# Finding a Grip on a Charged Helical Surface: A Minibinder for Tubulin-Specific Chaperone A

How does a small protein hold on to a surface made mostly of charge? The target is tubulin-specific chaperone A from Malassezia, a relative of the proteins that help tubulin fold. The site lies almost wholly on helices, where acidic and basic side chains crowd together and only a few oily or aromatic ones break the pattern. A binder must pair each charge with its opposite, avoid setting like against like, and still find something greasy to cover.

Nothing here was measured: the structures are computed models, and the verdicts on binding are drawn from how the interfaces look in those models.

Target sequence: MTEAQKETQQLSIKLGSLRRLSKELDLYGKEAEDQSSKVQQLVAEGADEYDIKKQKEILRDCEQMVPDTRSRLTSVVADLDTFIQGVNKSSQETPAYKEAMEALQQAKLAIQ

Starting binder, 82 residues: MKKKKKKKKKDKKKIEEFLKRFLIYYRRYSADYEEDGLPPTPKEIKRMMRKFFEKYVEPKGSPPFQEEVFDEALEEIIKLLN

A model of the two together, with the target as the first chain:
């Protein structure tokens, strides 16, 4: 496998990780909002206090997924940013490089 | 004492059945994780297990399962996936 082929393969892997974490960050944010609304509805309905307590525990887990995922995304963005600065010129002519540059810029805006 | 021992044995069978069903579901999902080079974290696995349990084992709003059983199943899943 040539060095350019290895760089392109690594770009694709890092891009996949970045795209998945970006998608999951959005998903987990929505899940935390949905769980918060569920807890509010149960309180308003006068549901059993034990059930409310359990749903609040789930809410705390949901809320933790967001900063944990943001932290992981920040790390993946930094890793890809560093890696892509060091790829040779032949790797810069690939679709993988162009896709990685675009995804990197958008992810940098999303985590600010 | 006899009730407590019988409940523990019943819980172990529930753990085994849960693990078997969850692993089939997880293998389908994990193919995407392996392609991305980013395995799920223990928190992500716990989230997946909770959603699977609510969907296929107990309906929403049912009497709670014991957290100890769930936590033991989580530990076993993490061992199997590492």
């Amino acid at each position: 496998m040539t060095e350019a082929q290895k760089e392109t393969q690594q770009l694709s892997i890092k891009l996949g990780s970045l795209r998945r974490l970006s998608k999951e960050l959005d998903l987990y944010g929505k899940e935390a909002e949905d769980q918060s609304s569920k807890v509010q509805q149960l309180v308003a309905e006068g549901a059993d206090e034990y059930d409310i307590k359990k749903q609040k525990e789930i809410l705390r887990d949901c809320e933790q997924m967001v900063p944990d995922t943001r932290s992981r995304l920040t790390s993946v963005v930094a890793d890809l940013d560093t890696f892509i600065q060091g790829v040779n010129k032949s790797s810069q002519e690939t679709p993988a490089y162009k896709e990685a540059m675009e995804a990197l810029q958008q992810a940098k805006l999303a985590i600010q | 004492m006899k009730k407590k021992k019988k409940k523990k044995k019943k819980d172990k069978k529930k753990i085994e059945e849960f693990l078997k069903r969850f692993l089939i579901y997880y293998r389908r999902y994990s193919a995407d994780y392996e392609e991305d080079g980013l395995p799920p974290t223990p928190k992500e696995i716990k989230r997946m297990m909770r959603k699977f349990f609510e969907k296929y084992v107990e309906p929403k709003g049912s009497p709670p399962f014991q957290e100890e059983v769930f936590d033991e199943a989580l530990e076993e899943i993490i061992k199997l996936l590492n």

In the starting model, the binder's helix 1 brings Y33 and D36 to the target's R20, E24 and S17. Helix 2 is a basic strip, with K43 facing the target's D68, R47 and K51 facing E31, and K46 and R50 facing D61. In helix 3, E67 pairs with the target's K54. Each candidate below changes the running best, which at first is this starting design.

## 1. Y26→F/E54→I

What happens when Y26 in helix 1 loses its hydroxyl and E54, near the end of helix 2, becomes oily isoleucine? The candidate outperforms the starting design in silico and becomes the running best. E54 only grazed the target's I58, whereas I54 packs against both I58 and K54. Residue 26 has no steady target contact before or after. The likely reason is that an oily side chain suits I58 better than a charged one, but the two edits arrived together and the whole pose shifts, so the credit stays shared.

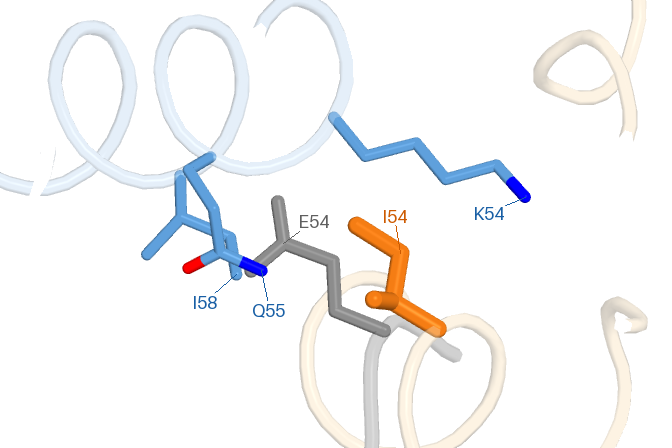
Close-up of E54→I, with the old side chain gray, the new one orange and the target's K54, Q55 and I58 blue. Throughout, dashed lines are the polar contacts of just the one model drawn; a bond that most other predictions lack is treated as absent in the text.

## 2. K43→H/P59→S

Can histidine stand in for lysine at position 43 in helix 2, while P59 in the following loop becomes serine? This candidate ranks far worse, and the running best stays. Before the edits, K43 packed on the target's D68 and formed a salt bridge with it, while the backbone of P59 hydrogen-bonded to K54. The model of the variant is too uncertain to read new contacts from. Histidine carries a full positive charge less reliably than lysine, which may weaken the pairing with D68, though P59→S could be just as responsible.

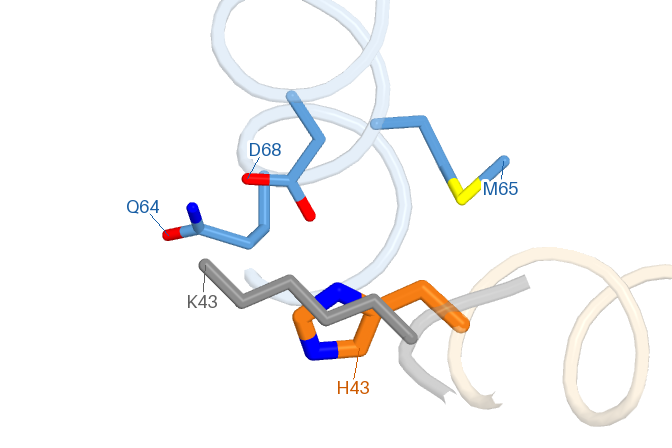
Close-up of K43→H, with the target's Q64, M65 and D68.

## 3. P39→D

What does an acidic residue do in the loop between helices 1 and 2, where P39 sits? On its own, this edit is predicted to boost binding, and D39 joins the running best. The contacts offer little explanation: P39 made only a glancing touch on the target's R72, and D39 shows no steady contact at all. A negative charge in the neighborhood of a positive one may help a little from a distance, but that is a guess.

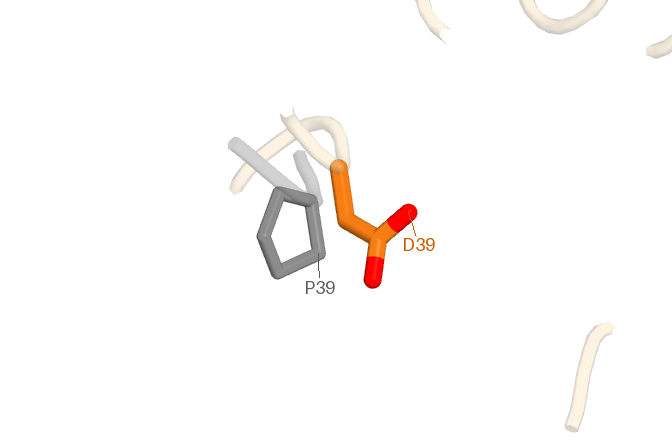
Close-up of P39→D, where no target residue is close enough to be drawn.

## 4. E67→F

Would a large aromatic ring serve better than a carboxylate at position 67 in helix 3? Tested alone, the edit is predicted to diminish binding by a wide margin, so E67 stays. In the running best, E67 forms a salt bridge with the target's R60. F67 gives that up and packs on Y50, K54 and E57 instead. Elsewhere, K51 loses its packing on I58, E58 its packing on K54, and P59 its backbone hydrogen bond to K54. The new ring does find neighbors, but apparently they don't repay the lost charge pairing and the disturbed surroundings.

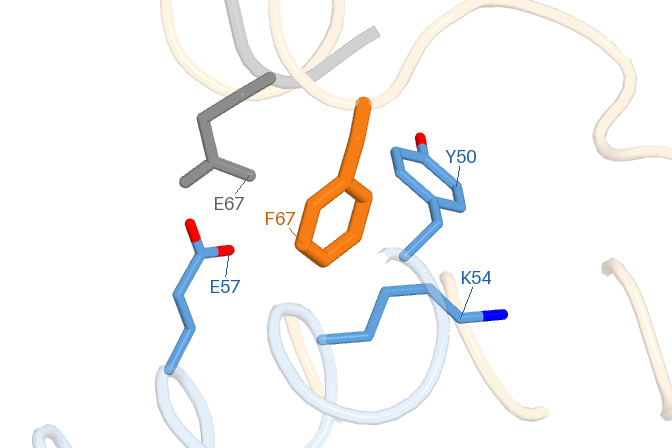
Close-up of E67→F, with the target's Y50, K54 and E57.

## 5. K10→E/P64→K

How does the complex respond when K10 in helix 1 turns acidic and P64, in the loop before helix 3, turns basic? The pair is expected to reduce affinity, and neither edit is kept. P64 packed on the target's Y50, K53, K54 and E57; K64 keeps only Y50. K10 touches nothing on the target in either form. A plausible reason is that a second lysine is poorly placed beside K53 and K54, where like charges repel. The contribution of K10→E can't be separated out.

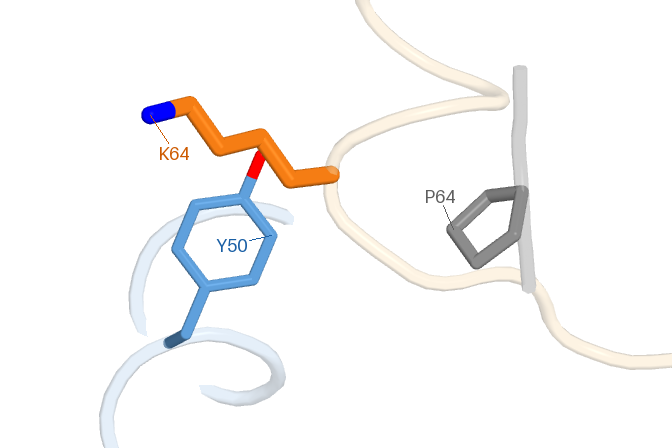
Close-up of P64→K, with the target's Y50.

## 6. K43→L

Position 43 again, now by itself: what if the lysine becomes leucine? The candidate ranks level with the running best, which is left unchanged. K43 had its salt bridge and packing with the target's D68. L43 drops the salt bridge but packs on Q64, M65 and D68. One reading is that oily contact, notably with M65, roughly pays for the lost charge pair.

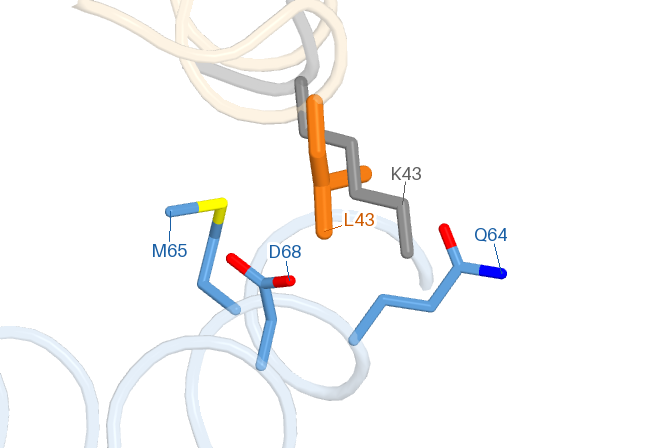
Close-up of K43→L, with the target's Q64, M65 and D68.

## 7. G61→F/P64→L/E67→Q

Suppose the loop before helix 3 gains two bulkier oily residues, F61 and L64, while E67 loses its charge to become glutamine. Does the complex gain? It underperforms the running best in silico, and all three edits are dropped. The backbone of G61 no longer hydrogen-bonds to the target's D51, L64 has none of the packing P64 had, and Q67 merely skims K54 where E67 had paired with R60. Neutral glutamine can't form that salt bridge, but three simultaneous losses leave no single culprit.

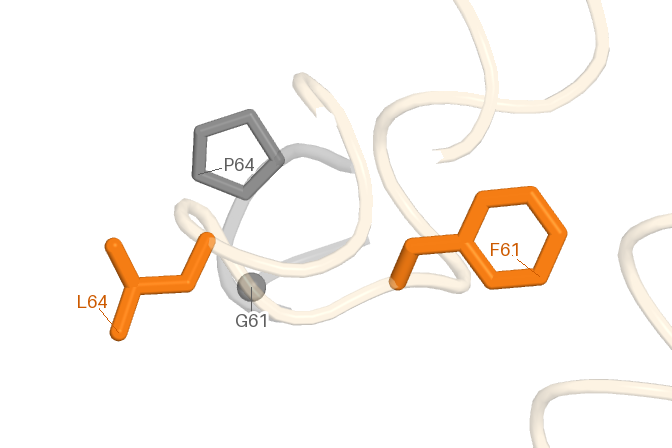
Close-up of P64→L and G61→F, where no target residue is close enough to be drawn.

## 8. D39→T/E67→F

Does phenylalanine at 67 fare differently when D39 becomes threonine, a small polar residue? This candidate is predicted to destabilize the complex severely, and the running best holds. T39 does gain a backbone hydrogen bond to the target's R72. F67 packs on K54 and E57 but again forfeits the salt bridge with R60, and the backbone hydrogen bonds from P59 to K54 and from G61 to D51 disappear. Since E67→F did similar harm alone, it probably accounts for much of this result; what D39→T adds is unclear.

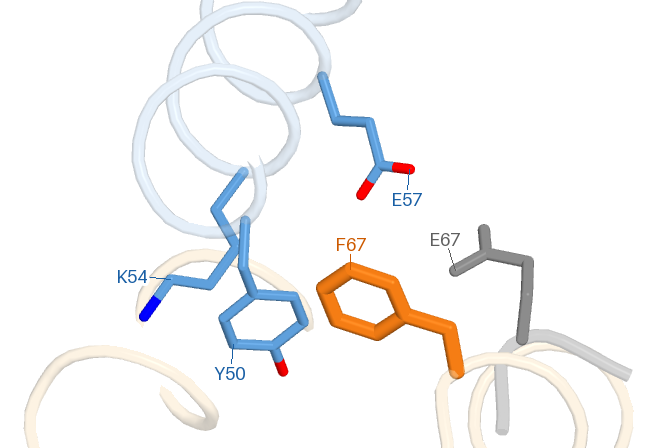
Close-up of E67→F, with the target's Y50, K54 and E57.

## 9. I54→S/P63→L

What if I54 is cut back to small, polar serine while P63 in the loop becomes leucine? Binding is predicted to fall steeply, and both original residues remain. I54 had packed on the target's K54 and I58, but S54 barely reaches I58. P63 had packed on Y50, and L63 only skims it. The backbone hydrogen bonds from P59 and G61 are lost as well. Serine offers little oily surface to I58, a likely part of the trouble, though P63→L shares the blame.

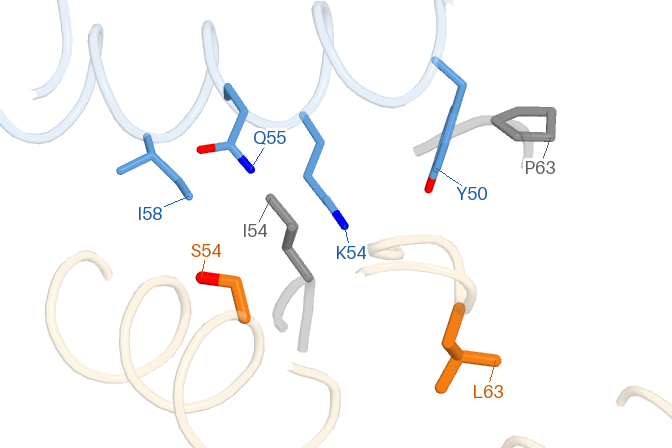
Close-up of I54→S and P63→L, with the target's Y50, K54, Q55 and I58.

## 10. L38→A/S62→R

How much depends on L38, in the loop after helix 1, and on S62, in the loop before helix 3? With alanine and arginine in their places, the candidate ranks far below the running best, which carries on. L38 had packed on the target's R20, and S62 had hydrogen-bonded to K54 through both backbone and side chain. The variant's pose is too unsure to show what replaces them. Arginine would bring positive charge toward K54, which may be unwelcome, but the two edits can't be told apart.

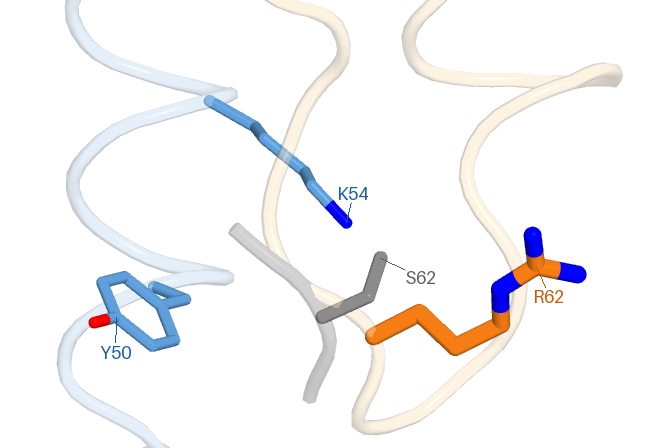
Close-up of S62→R, with the target's Y50 and K54.

## 11. E44→D/R50→Y/E67→T

Can helix 2 spare some reach and charge, with E44 shortened to aspartate and R50 swapped for tyrosine, while E67 becomes threonine? The trio is expected to reduce affinity drastically, and none of it is carried forward. R50 had salt bridges with the target's E57 and D61; Y50 of the binder only packs on I58. D44 gains a salt bridge with R72 but loses E44's hydrogen bond to Y28 and packing on M65. T67 has no charge to offer R60. The pose also shifts, but losing arginine's charge beside two acids is a reasonable suspect.

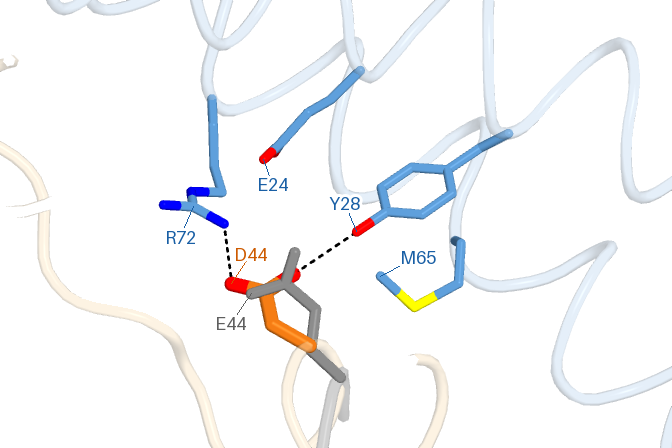
Close-up of E44→D, with the target's E24, Y28, M65 and R72.

## 12. I54→V/K60→Y/P63→M

Is valine, just one carbon smaller, an adequate substitute for I54 when K60 and P63 in the loop also become tyrosine and methionine? This candidate ranks far worse, so the running best is untouched. V54 still packs on the target's I58 but loses K54. M63 abandons P63's packing on Y50, and Y60 has no steady contact where K60 had just grazed D51. E58 picks up a hydrogen bond to Y50, yet the backbone hydrogen bonds from P59 and G61 vanish. The damage seems to involve the loop, though the smaller valine may contribute.

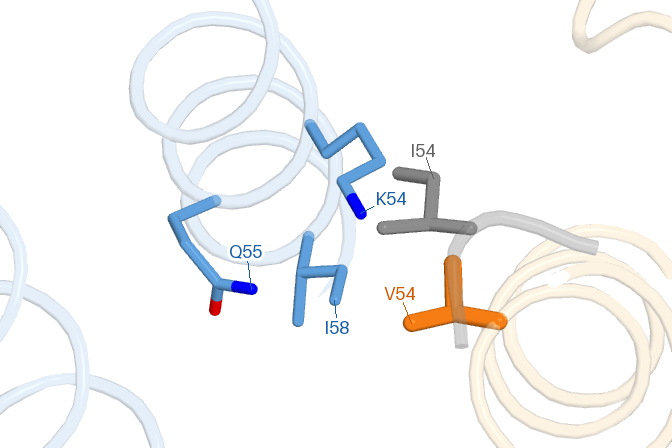
Close-up of I54→V, with the target's K54, Q55 and I58.

## 13. K43→L/F53→L/E68→D

What if leucine returns at 43, accompanied by F53→L in helix 2 and E68→D in helix 3? The combination is predicted to stabilize the complex, and it becomes the running best. L43 again exchanges the salt bridge with the target's D68 for packing on Q64, M65 and D68. That edit alone had made no real difference, so the gain seems to need one or both partners. Neither residue 53 nor 68 steadily touches the target, before or after, so the contacts don't explain their part.

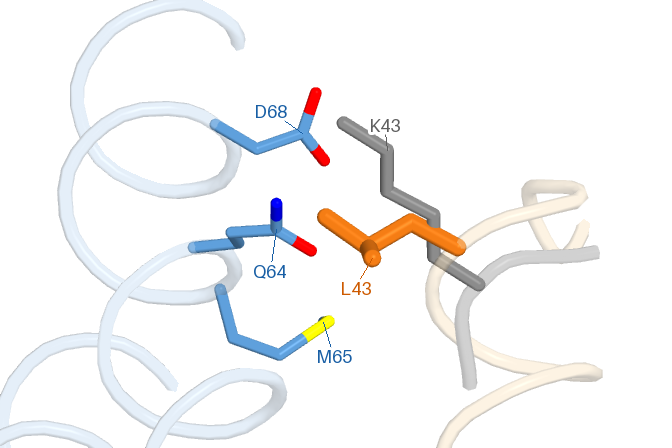
Close-up of K43→L, with the target's Q64, M65 and D68.

## 14. Y33→H/K60→E

Now turn to Y33 in helix 1: can histidine replace it, while K60 in the loop flips to glutamate? The candidate is predicted to diminish binding greatly, and Y33 and K60 stay. Y33 packed on the target's R20, E24 and R72 and hydrogen-bonded to E24 and R72. H33 keeps only the packing on R20. Meanwhile, E60 places a negative charge near D51, a likely repulsion. Both changes look unfavorable, and their shares can't be divided.

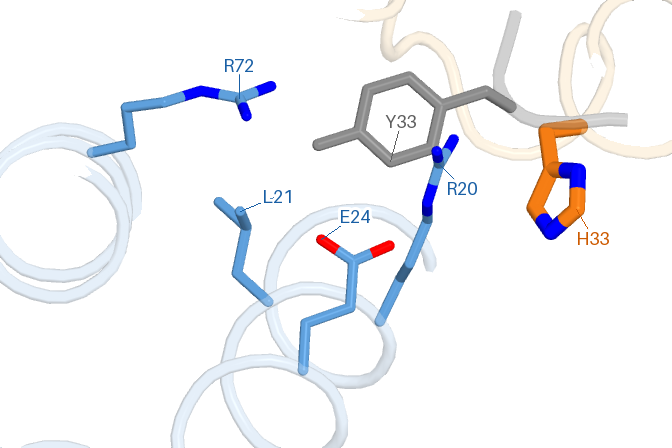
Close-up of Y33→H, with the target's R20, L21, E24 and R72.

## 15. R21→S/R27→K/Q66→N

Do residues that never touch the target matter? Here R21 and R27 in helix 1 become serine and lysine, and Q66, beside helix 3, becomes asparagine. The candidate underperforms by a large margin in silico, and the running best persists. None of the three has a steady target contact in either form, yet K51 loses its packing on the target's I58, E58 its packing on K54, and P59 its backbone hydrogen bond to K54. Perhaps the edits disturb the binder's own fold, but the contacts can't confirm it.

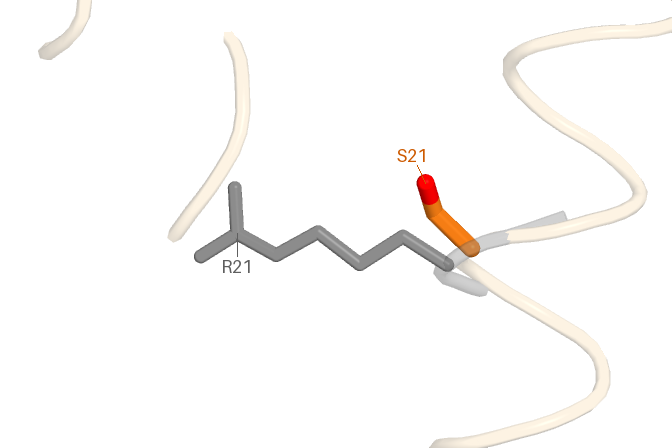
Close-up of R21→S, where no target residue is close enough to be drawn.

## 16. K5→E/E16→K/E67→F

Does phenylalanine at 67 suit the updated running best, with K5 and E16 in helix 1 also reversing their charges? It ranks far worse, and E67 is retained once more. In this background E67 only lightly touched the target's R60, and F67 makes no steady contact. Residues 5 and 16 touch nothing in either form. An uncharged ring has no charge to offer R60, consistent with the earlier attempts, but the two charge reversals may also count.

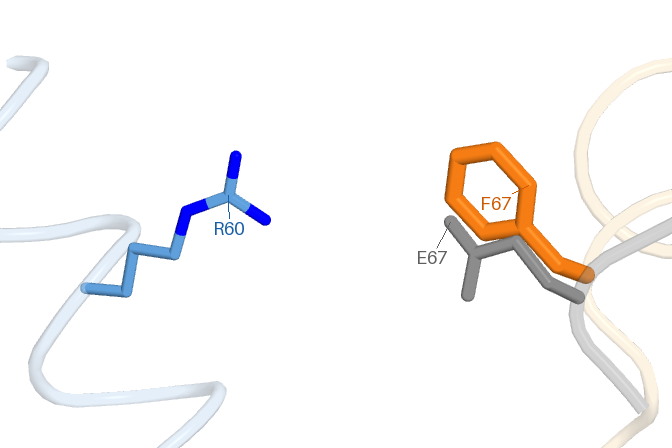
Close-up of E67→F, with the target's R60.

## 17. Y33→K/L43→D/E67→G

What becomes of the interface when Y33 turns into lysine, L43 into aspartate and E67 into glycine? The candidate is expected to reduce affinity severely, and the running best stands. Y33 had its packing and hydrogen bonds with the target's E24 and R72, and L43 its packing on Q64, M65 and D68. The new pose is too doubtful to read. Aspartate would put a negative charge near D68, a probable clash of like charges, but it can't be blamed alone.

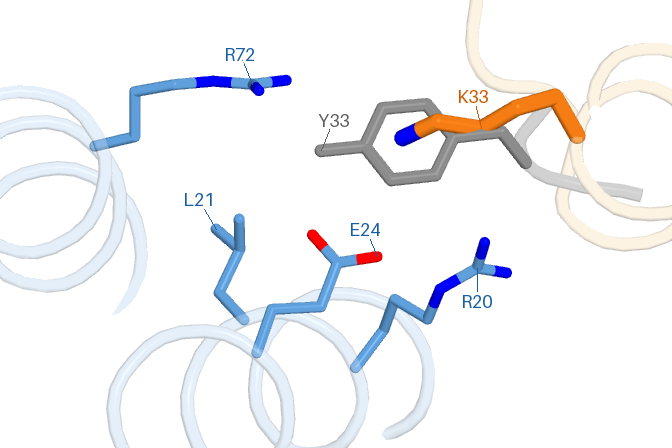
Close-up of Y33→K, with the target's R20, L21, E24 and R72.

## The overall best

The best design is the candidate that brought in K43→L/F53→L/E68→D, on top of Y26→F/E54→I and P39→D. It ranks far better than the starting design, and its interface is modelled with confidence.

Final binder: MKKKKKKKKKDKKKIEEFLKRFLIYFRRYSADYEEDGLDPTPLEIKRMMRKFLIKYVEPKGSPPFQEDVFDEALEEIIKLLN

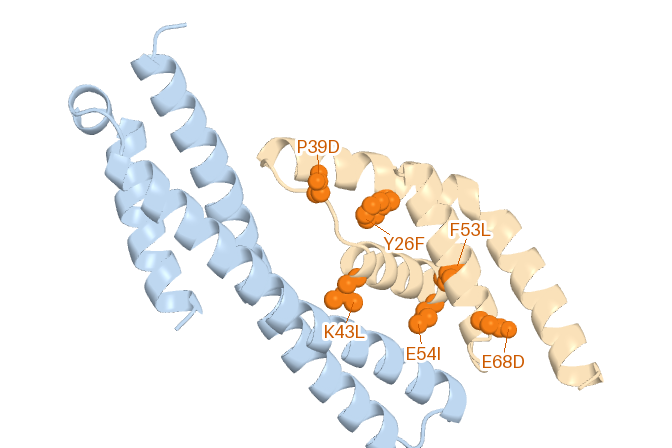
The whole final complex, with the target pale blue, the binder pale orange and the side chains that differ from the start as orange spheres.

## What does this target want from a binder?

The predictions favor matching charge around a few oily contacts. In helix 1, keep an aromatic residue with a hydroxyl at 33, to pack on the target's R20, E24 and R72 and hydrogen-bond there; histidine and lysine both appeared in failing combinations. Keep D36, which pairs with R20 and was never varied. At 39, aspartate beat proline on its own, for reasons the contacts leave open.

In helix 2, keep basic residues at 47, 50 and 51 to meet the target's E31, E57 and D61. Only R50 was tested, and only in company. Position 43 accepts lysine or leucine about equally when changed alone, while histidine and aspartate came with heavy losses in combinations. At 54, isoleucine is favored for I58 and K54; serine and valine fared badly, though always alongside a change at P63.

In the loop before helix 3, the modelled backbone hydrogen bonds to K54 and D51 and the prolines near Y50 and K54 are best left alone. Every set of edits there ranked lower, though always mixed with others. At 67, glutamate is the safest choice: phenylalanine failed alone and in company, and glutamine, threonine and glycine all sat in losing combinations.

Avoid adding positive charge beside K53 and K54 or negative charge beside D51 and D68. And don't assume that a residue far from the target is free to change: some such edits accompanied a gain, others a steep predicted loss.